An antibody Fv against a Variovorax DUF3297 family protein

The surface this antibody covers is a mixed one: a hydrophobic patch formed by strands, a helix and a loop, bordered by acidic side chains and backbone groups available for hydrogen bonding. The target is a DUF3297 family protein from an unclassified Variovorax. All structures and binding changes here are computed, and none is measured.

Target sequence: MNDSTTRPDLPDHLSIDPRSAHHVAAVFEHDIGIRFNGKDRADVEEYCVSEGWIKVPAGKTLDRKGKPLMLKLKGKVEAFYR

Starting design: VH: QVQLKQSGPGLVQPSQSLSITCTVSGFSSTGYSDHWVRQSPGKGLEWLGVIFGNGSTNYNTPFTSRLSINKDNSKSQVFFKMNSLQSNDTAIYYCARERPNFVRVLAYWGQGTLVTVSA VL: DILLTQSPVILSVSPGERVSFSCRASQSFDDALHWYQQRTNGSPRLLIKYASILQSGIPSRFSGSGSGTDFTLSINSVESEDIADYYCQQLDFYFGTFGAGTKLELK

Structure prediction before any mutation:
Amino acid sequence: MNDSTTRPDLPDHLSIDPRSAHHVAAVFEHDIGIRFNGKDRADVEEYCVSEGWIKVPAGKTLDRKGKPLMLKLKGKVEAFYR
Amino acid sequence: QVQLKQSGPGLVQPSQSLSITCTVSGFSSTGYSDHWVRQSPGKGLEWLGVIFGNGSTNYNTPFTSRLSINKDNSKSQVFFKMNSLQSNDTAIYYCARERPNFVRVLAYWGQGTLVTVSA
Amino acid sequence: DILLTQSPVILSVSPGERVSFSCRASQSFDDALHWYQQRTNGSPRLLIKYASILQSGIPSRFSGSGSGTDFTLSINSVESEDIADYYCQQLDFYFGTFGAGTKLELK
Repeated sequence: MNDSTTRPDLPDHLSIDPRSAHHVAAVFEHDIGIRFNGKDRADVEEYCVSEGWIKVPAGKTLDRKGKPLMLKLKGKVEAFYR
Repeated sequence: QVQLKQSGPGLVQPSQSLSITCTVSGFSSTGYSDHWVRQSPGKGLEWLGVIFGNGSTNYNTPFTSRLSINKDNSKSQVFFKMNSLQSNDTAIYYCARERPNFVRVLAYWGQGTLVTVSA
Repeated sequence: DILLTQSPVILSVSPGERVSFSCRASQSFDDALHWYQQRTNGSPRLLIKYASILQSGIPSRFSGSGSGTDFTLSINSVESEDIADYYCQQLDFYFGTFGAGTKLELK
């Protein structure tokens, strides 16, 4: 849509953690699609396209600070706005 | 604009089955998870289950024996079926679509389907 | 499983007053605690995500705070349109848990 041309490009590395150097709040206004090894994912909380990995929660397990334990999965990453 | 439209309300006899269809417009169903939540005067909002983009499901424990959630991504439809209804299953039933990745919240809700189970 | 306890059950306030809603979790978790508003005859409406992030289109008088086990939703100047039930929710990849809700009413 022409009136949405200010939407920032998705970065190579993106994290939901606001303390991360890779947190870019403006992109989270939009739904973000991730394909990992050709399959759609809905559970991604961090990715790096050039290094080829995603981070996803390991189920219900929380660490001592109430954060989900994270799995780092290596593979082909495609990130896009939906 | 994302919209979730639910099939109409129903009066259900005890021991019968409930079926609700949630039709989603506004974007593709792949890469999204869809949830079902009901609301009753005595219990407030109660999460029932989810169907993930790949078709796998997870149900809240009390409902595992009688709940079935399915989807058809090509038609953007999610199907809810619950068997063996009793009077305490009277509630408003909602479908809700989870915002994918990063900020995972129930951001998109259907209008609700009032289901009354006669005594 | 995580239990969410909301208090009080009912808040009675006058227009223009500041009000706070409490949600306490039975165990500590990530800030994946979300707040919803539900007006009479309406569907739930997302207000706050991740404890403190305001959803697009929600008035700035709403705010959220907290971490760990103690979370707060606040309205800094209540308006008549804010009369509703308010729910907290913890959502993970396997299921969502809702609090029992707090009803906001005008005196």

Numbering runs sequentially along each chain. Binder residues carry a VH or VL label, and unlabelled residues belong to the target.

At the start, CDR-H3 makes most of the contacts. VH R99 forms a salt bridge with D31, and VH P100 rests against D31 and A42. VH N101 hydrogen-bonds to the backbone of I32, R41, D43 and V44, while VH F102 lies among L14, I16, F28, I32, V44, E45 and Y47.

The first trial changes T to S at VH position 30, F to Y at VL position 93 and Y to I at VL position 94. Predicted affinity is about the same as the starting design's. VH S30 gives up a hydrogen bond to D40, VL Y93 trades contact with P57 for P68 and a hydrogen bond to E45, and VL I94 moves from G59 and K60 to G66. Gains and losses may cancel, and the starting design stays.

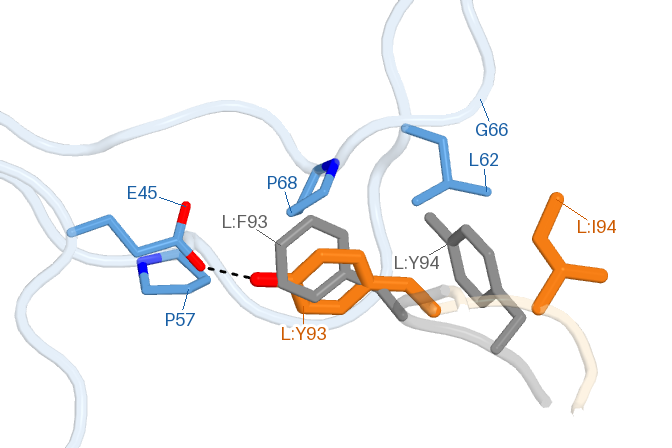
VL F93Y and Y94I near E45, P57, G66 and P68, with the old binder laid onto the new pose, old side chains in gray, new ones in orange and target residues in blue. In every panel, a dashed line is a polar contact in that particular model; the text counts only contacts that most of the models share.

Next come N to W at VH position 101 and D to Q at VL position 92. Computed binding strength falls far below the starting design's. The variant has no reliable placement on the target. VL D92 had no stable contact to lose, so the likelier cause is a bulky indole replacing the small amide that bonded to the target's backbone.

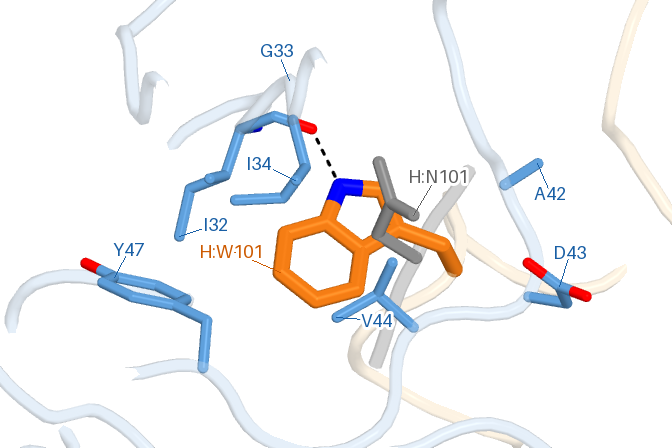
VH N101W with I32, I34, A42, D43 and V44.

Changing S to P at VH position 33 and P to V at VH position 100 severely compromises predicted affinity. The complex is too uncertain to read contacts from. VH S33 only grazed A42, whereas VH P100 leaned on it and on D31. Proline restricts the backbone, so either adding or removing one could reshape these loops.

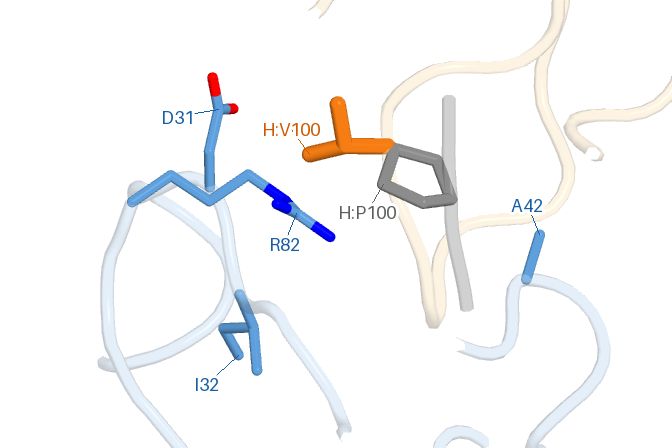
VH P100V with D31, I32, A42 and R82.

With N to T at VH position 101 and F to Y at VL position 93, the modelled variant binds less favorably than the starting design. Its position is unresolved. VL Y93 appeared earlier without net harm, which points toward the threonine: it is polar, but probably too short to reproduce asparagine's hydrogen bonds.

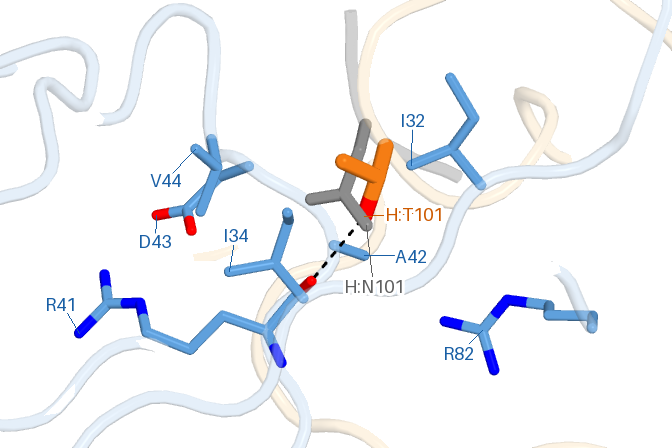
VH N101T with I32, R41, A42, D43 and V44.

The next trial combines Y to Q at VH position 32, N to I at VH position 101 and F to Y at VL position 95. Together they confer greatly diminished predicted binding. No dependable complex emerges. Isoleucine's side chain cannot hydrogen-bond, and glutamine removes the ring that met R82 and presented a hydroxyl to D31. VL F95 had no regular contact.

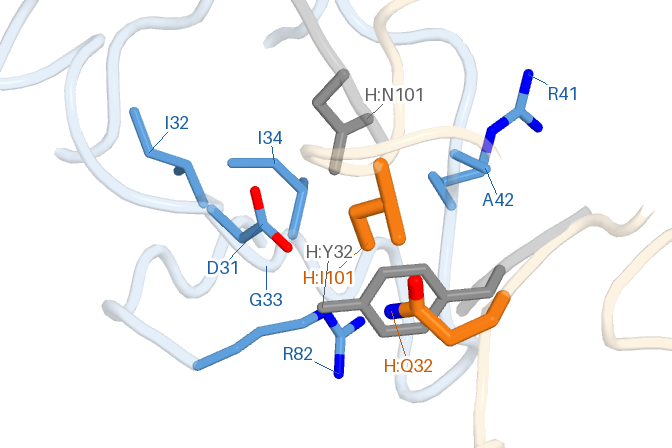
VH N101I and Y32Q near D31, I32, R41 and R82, with the variant laid onto the earlier design's pose.

A binder carrying G to K at VH position 31 and F to Y at VH position 102 shows a large loss of predicted affinity. Its docking is unclear. The lysine adds bulk where glycine skimmed D40, R41, A42 and R82, and the tyrosine brings a hydroxyl into a mostly hydrophobic site. Either could be responsible.

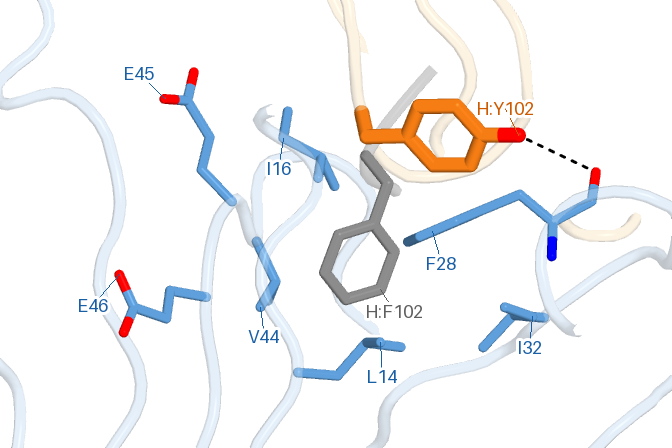
VH F102Y with L14, I16, F28, I32 and V44.

For T to E at VH position 30 with N to K at VH position 101, computed binding strength is much lower than at the start. Again the geometry is uncertain. Glutamate may be repelled by D40, threonine's former partner, while the long, charged lysine seems a poor substitute for a compact amide that both donates and accepts hydrogen bonds.

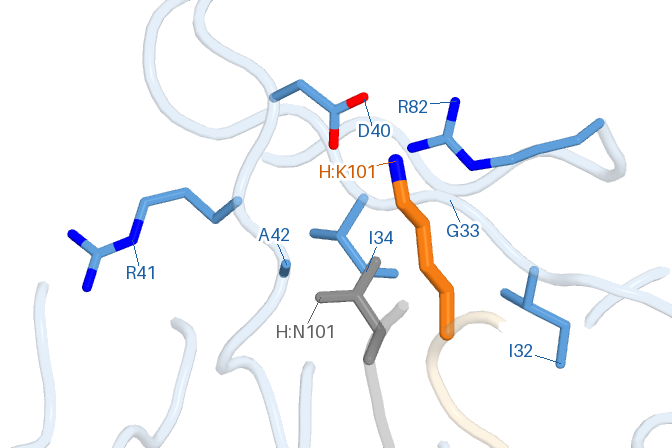
VH N101K with I32, D40, R41 and A42.

Substituting Y to F at VH position 32, N to Y at VH position 101 and F to L at VL position 95 sharply reduces predicted affinity. No trustworthy arrangement is found. VH F32 lacks the hydroxyl that could bond to D31, and VH Y101 probably crowds the space the asparagine occupied.

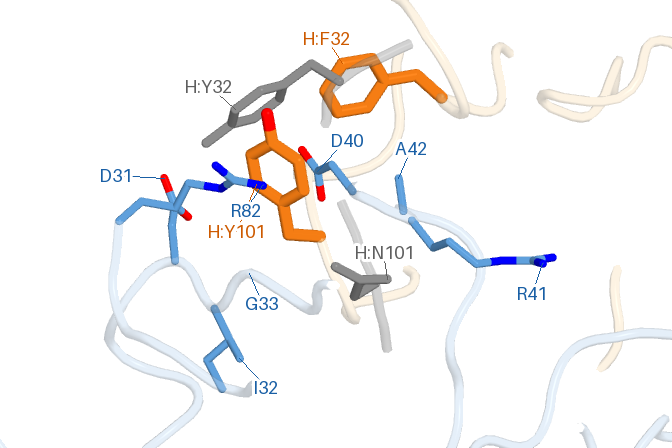
VH N101Y and Y32F with D31, I32, R41, A42 and R82.

With R to F at VH position 99, F to M at VH position 102 and F to P at VL position 95, the modelled variant binds far less favorably. It cannot be placed with confidence. Phenylalanine cannot replace arginine's salt bridge to D31 or its hydrogen bonds to the backbone of F28 and H30, though the other two substitutions may also contribute.

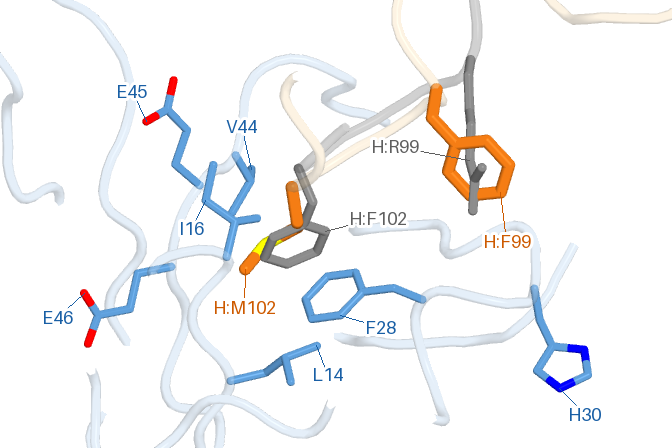
VH F102M and R99F with L14, I16, F28, H30 and V44.

Judged against the starting design, G to S at VH position 31, D to Y at VL position 31 and I to L at VL position 53 confer improved predicted binding. VH S31, like the glycine, only brushes the target, but both VL positions gain contacts: VL Y31 lies against P18, and VL L53 against A25 and F28. VL D30 also pairs with R19, and VH S29 hydrogen-bonds to D40. A broader footprint plausibly explains the gain, and all three substitutions carry forward in the best design so far.

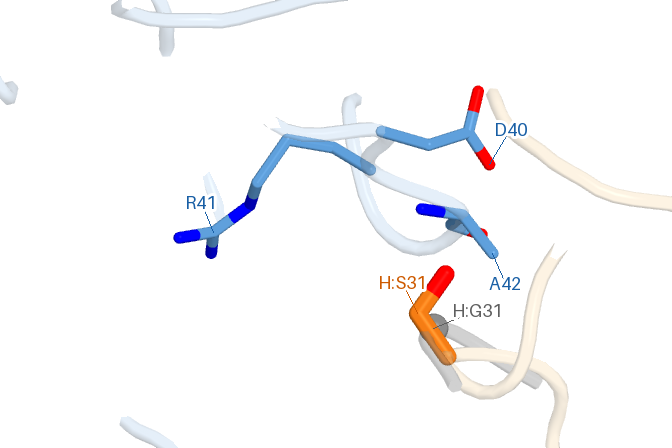
VH G31S beside D40, R41 and A42, with the old binder laid onto the new pose.

In comparison to that design, a binder with P to K at VH position 100, R to K at VH position 104 and S to N at VL position 56 loses a great deal of predicted affinity. Its placement is unreliable. VH R104 and VL S56 made only glancing contact, so suspicion falls on losing the proline's rigidity and its fit against D31 and A42.

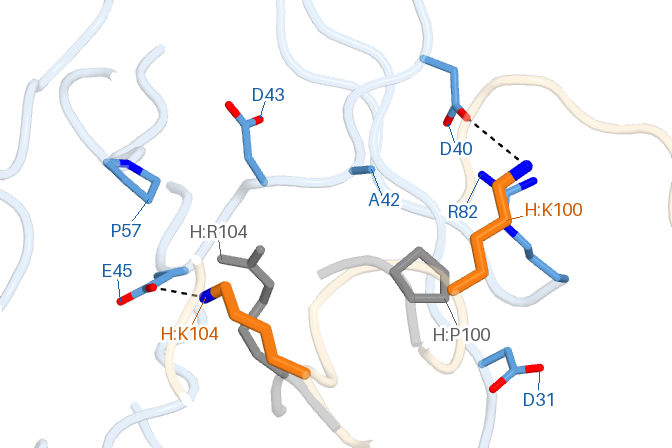
VH P100K and R104K with D31, A42, D43 and E45.

For V to I at VH position 103 with K to R at VL position 49, computed binding strength is lower than for the best design so far. VL R49 keeps the hydrogen bond to the F28 backbone. VH I103 touches F28 where the valine touched I16, and VL Y50 also loses I16. Poorer coverage of that hydrophobic residue may be the cost.

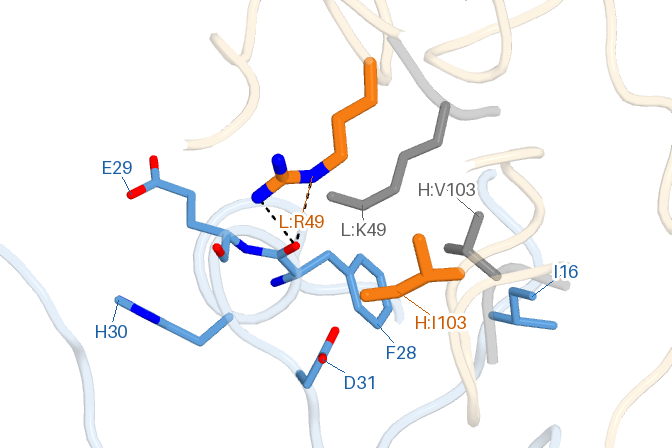
VL K49R and VH V103I with I16, F28, E29 and H30.

Three VH substitutions, N to S at position 58, N to T at position 101 and F to M at position 102, compromise predicted affinity. VH S58 comes lightly against K60 and L62. VH T101 loses all the asparagine's hydrogen bonds, and VH M102 retains much of the hydrophobic contact but not the backbone bond to V44. VH R99 also lets go of F28, suggesting that the whole loop sits less securely.

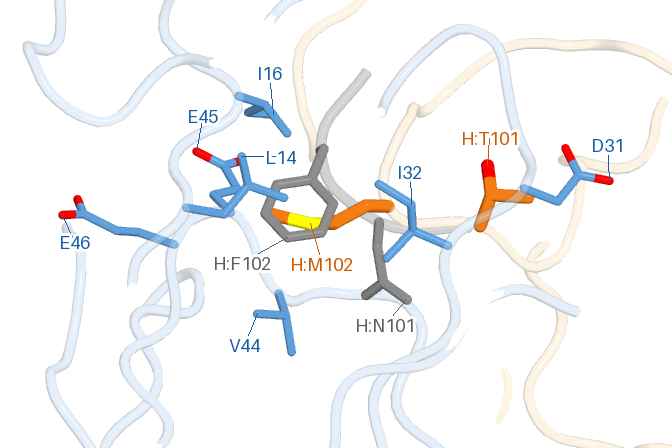
VH F102M and N101T with L14, I16, I32, V44 and E45.

With P to V at VH position 100, D to E at VL position 30 and L to V at VL position 53, the modelled variant binds far less favorably than the best design so far. No clear binding geometry results. The VL substitutions could disturb the contacts with R19, A25 and F28, but the large loss also matches both earlier variants lacking VH P100.

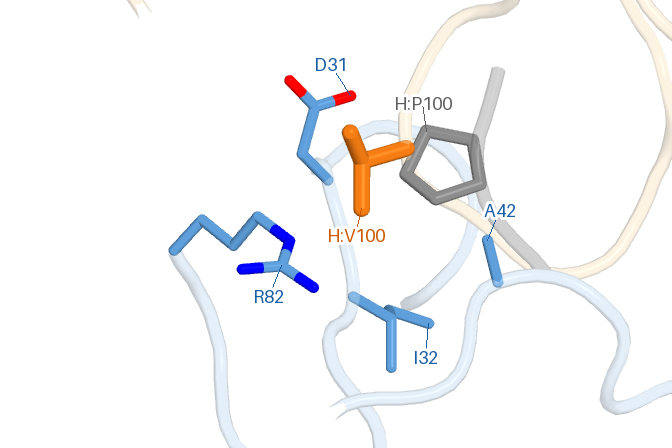
VH P100V with D31, I32, A42 and R82.

Changing S to E at VH position 29 and Q to L at VL position 55 confers diminished predicted binding. VH E29 replaces a hydrogen bond to D40 with a nearby negative charge, a likely source of repulsion. VL L55 loses a faint contact with E29, and VH R99 loses its bonds to the backbone of F28 and H30.

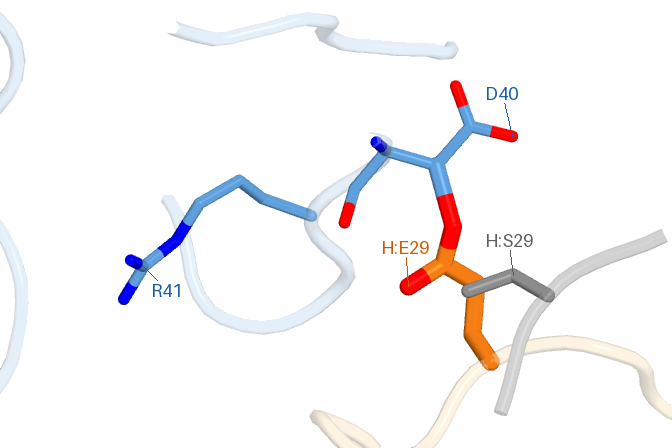
VH S29E beside D40 and R41.

A binder carrying N to M at VH position 101, Y to L at VL position 50 and F to V at VL position 93 shows a steep drop in predicted affinity. VH M101 touches I32 but makes none of the asparagine's hydrogen bonds, and VH R99 and VH F102 lose their backbone bonds too. The smaller VL L50 scarcely reaches I16 and P18, while VL V93 loses P57 and P68. Both chains appear to loosen their hold.

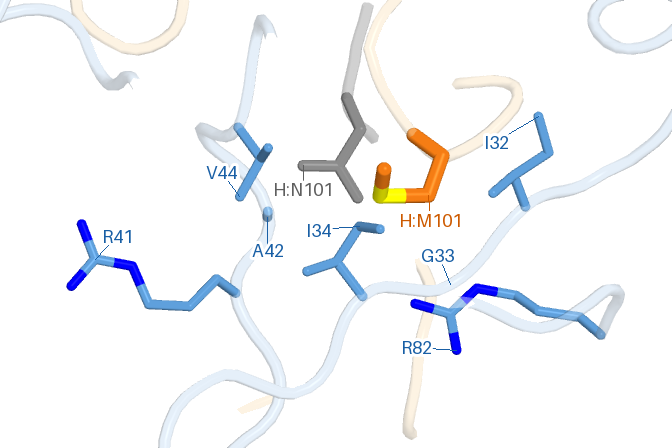
VH N101M with I32, I34, R41, A42 and V44.

For G to A at VH position 53 with D to N at VL position 92, computed binding strength is higher than for the best design so far. Neither position had a stable contact, and now VH A53 just grazes A42 and VL N92 grazes L62. Such light contacts do not explain the gain. Both substitutions carry forward.

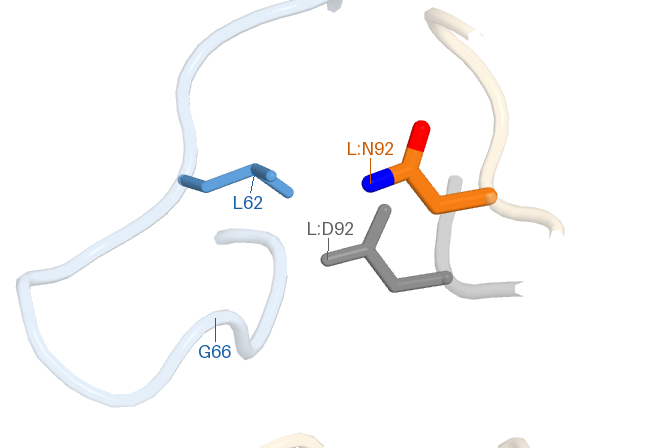
VL D92N with L62 and G66.

Combining F to M at VH position 102, A to K at VL position 32 and F to I at VL position 93 boosts predicted affinity further. VH M102 keeps most of the phenylalanine's partners and, with VH N101 present, the backbone bond to V44. VL K32 adds a salt bridge to E45, and VL I93 meets P57 and P68, which the phenylalanine was no longer holding. These additions may outweigh lost contacts, including the bond from VL K49 to F28. All three are kept, though none can be credited alone.

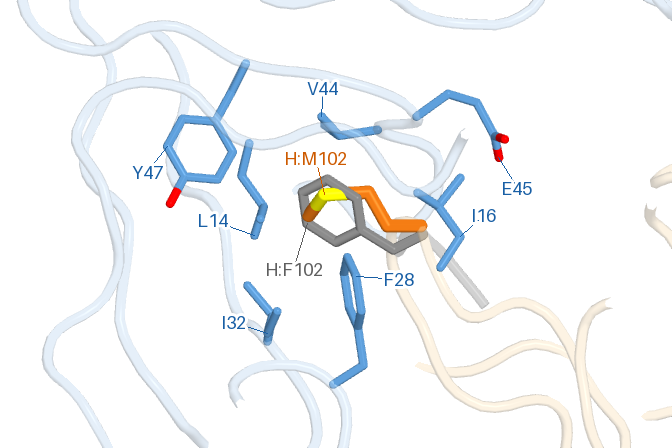
VH F102M with L14, I16, F28, I32, V44, E45 and Y47.

That variant is the overall best. It carries VH G31S, G53A and F102M with VL D31Y, A32K, I53L, D92N and F93I. It is predicted to bind far better than the starting design, with moderate confidence in the modelled interface.

Final design: VH: QVQLKQSGPGLVQPSQSLSITCTVSGFSSTSYSDHWVRQSPGKGLEWLGVIFANGSTNYNTPFTSRLSINKDNSKSQVFFKMNSLQSNDTAIYYCARERPNMVRVLAYWGQGTLVTVSA VL: DILLTQSPVILSVSPGERVSFSCRASQSFDYKLHWYQQRTNGSPRLLIKYASLLQSGIPSRFSGSGSGTDFTLSINSVESEDIADYYCQQLNIYFGTFGAGTKLELK

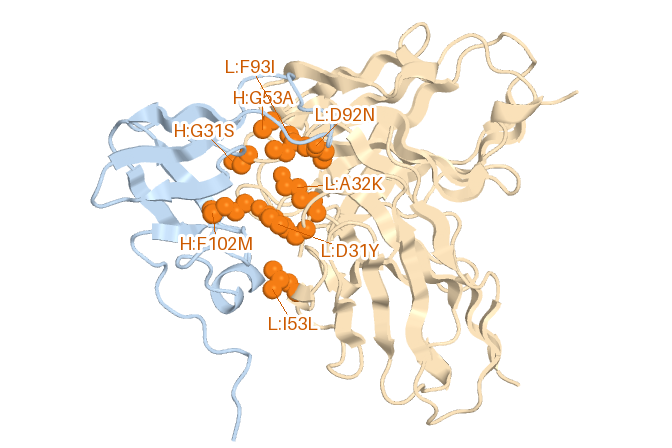
The whole final complex, with the target in pale blue, the binder in pale orange and side chains that differ from the start as orange spheres.

For this target, the predictions favor a CDR-H3 core with arginine at VH position 99 to pair with D31, proline at VH position 100, and asparagine at VH position 101 to bond with the target's backbone. Every variant replacing one of these fares worse, although always alongside other substitutions. VH position 102 suits a sizeable nonpolar side chain, phenylalanine or methionine, against L14, I16, F28 and I32.

Around that core, they favor tyrosine at VH position 32 for D31, tyrosines at VL positions 31 and 50 for the I16 to R19 loop, a positive charge at VL position 32 for E45, and hydrophobic contact from VL positions 93 and 94 near P57 and P68. They argue against acidic side chains at VH positions 29 and 30 beside D40, and against trading the hydrogen bonds of VH N101 for bulk or hydrophobicity.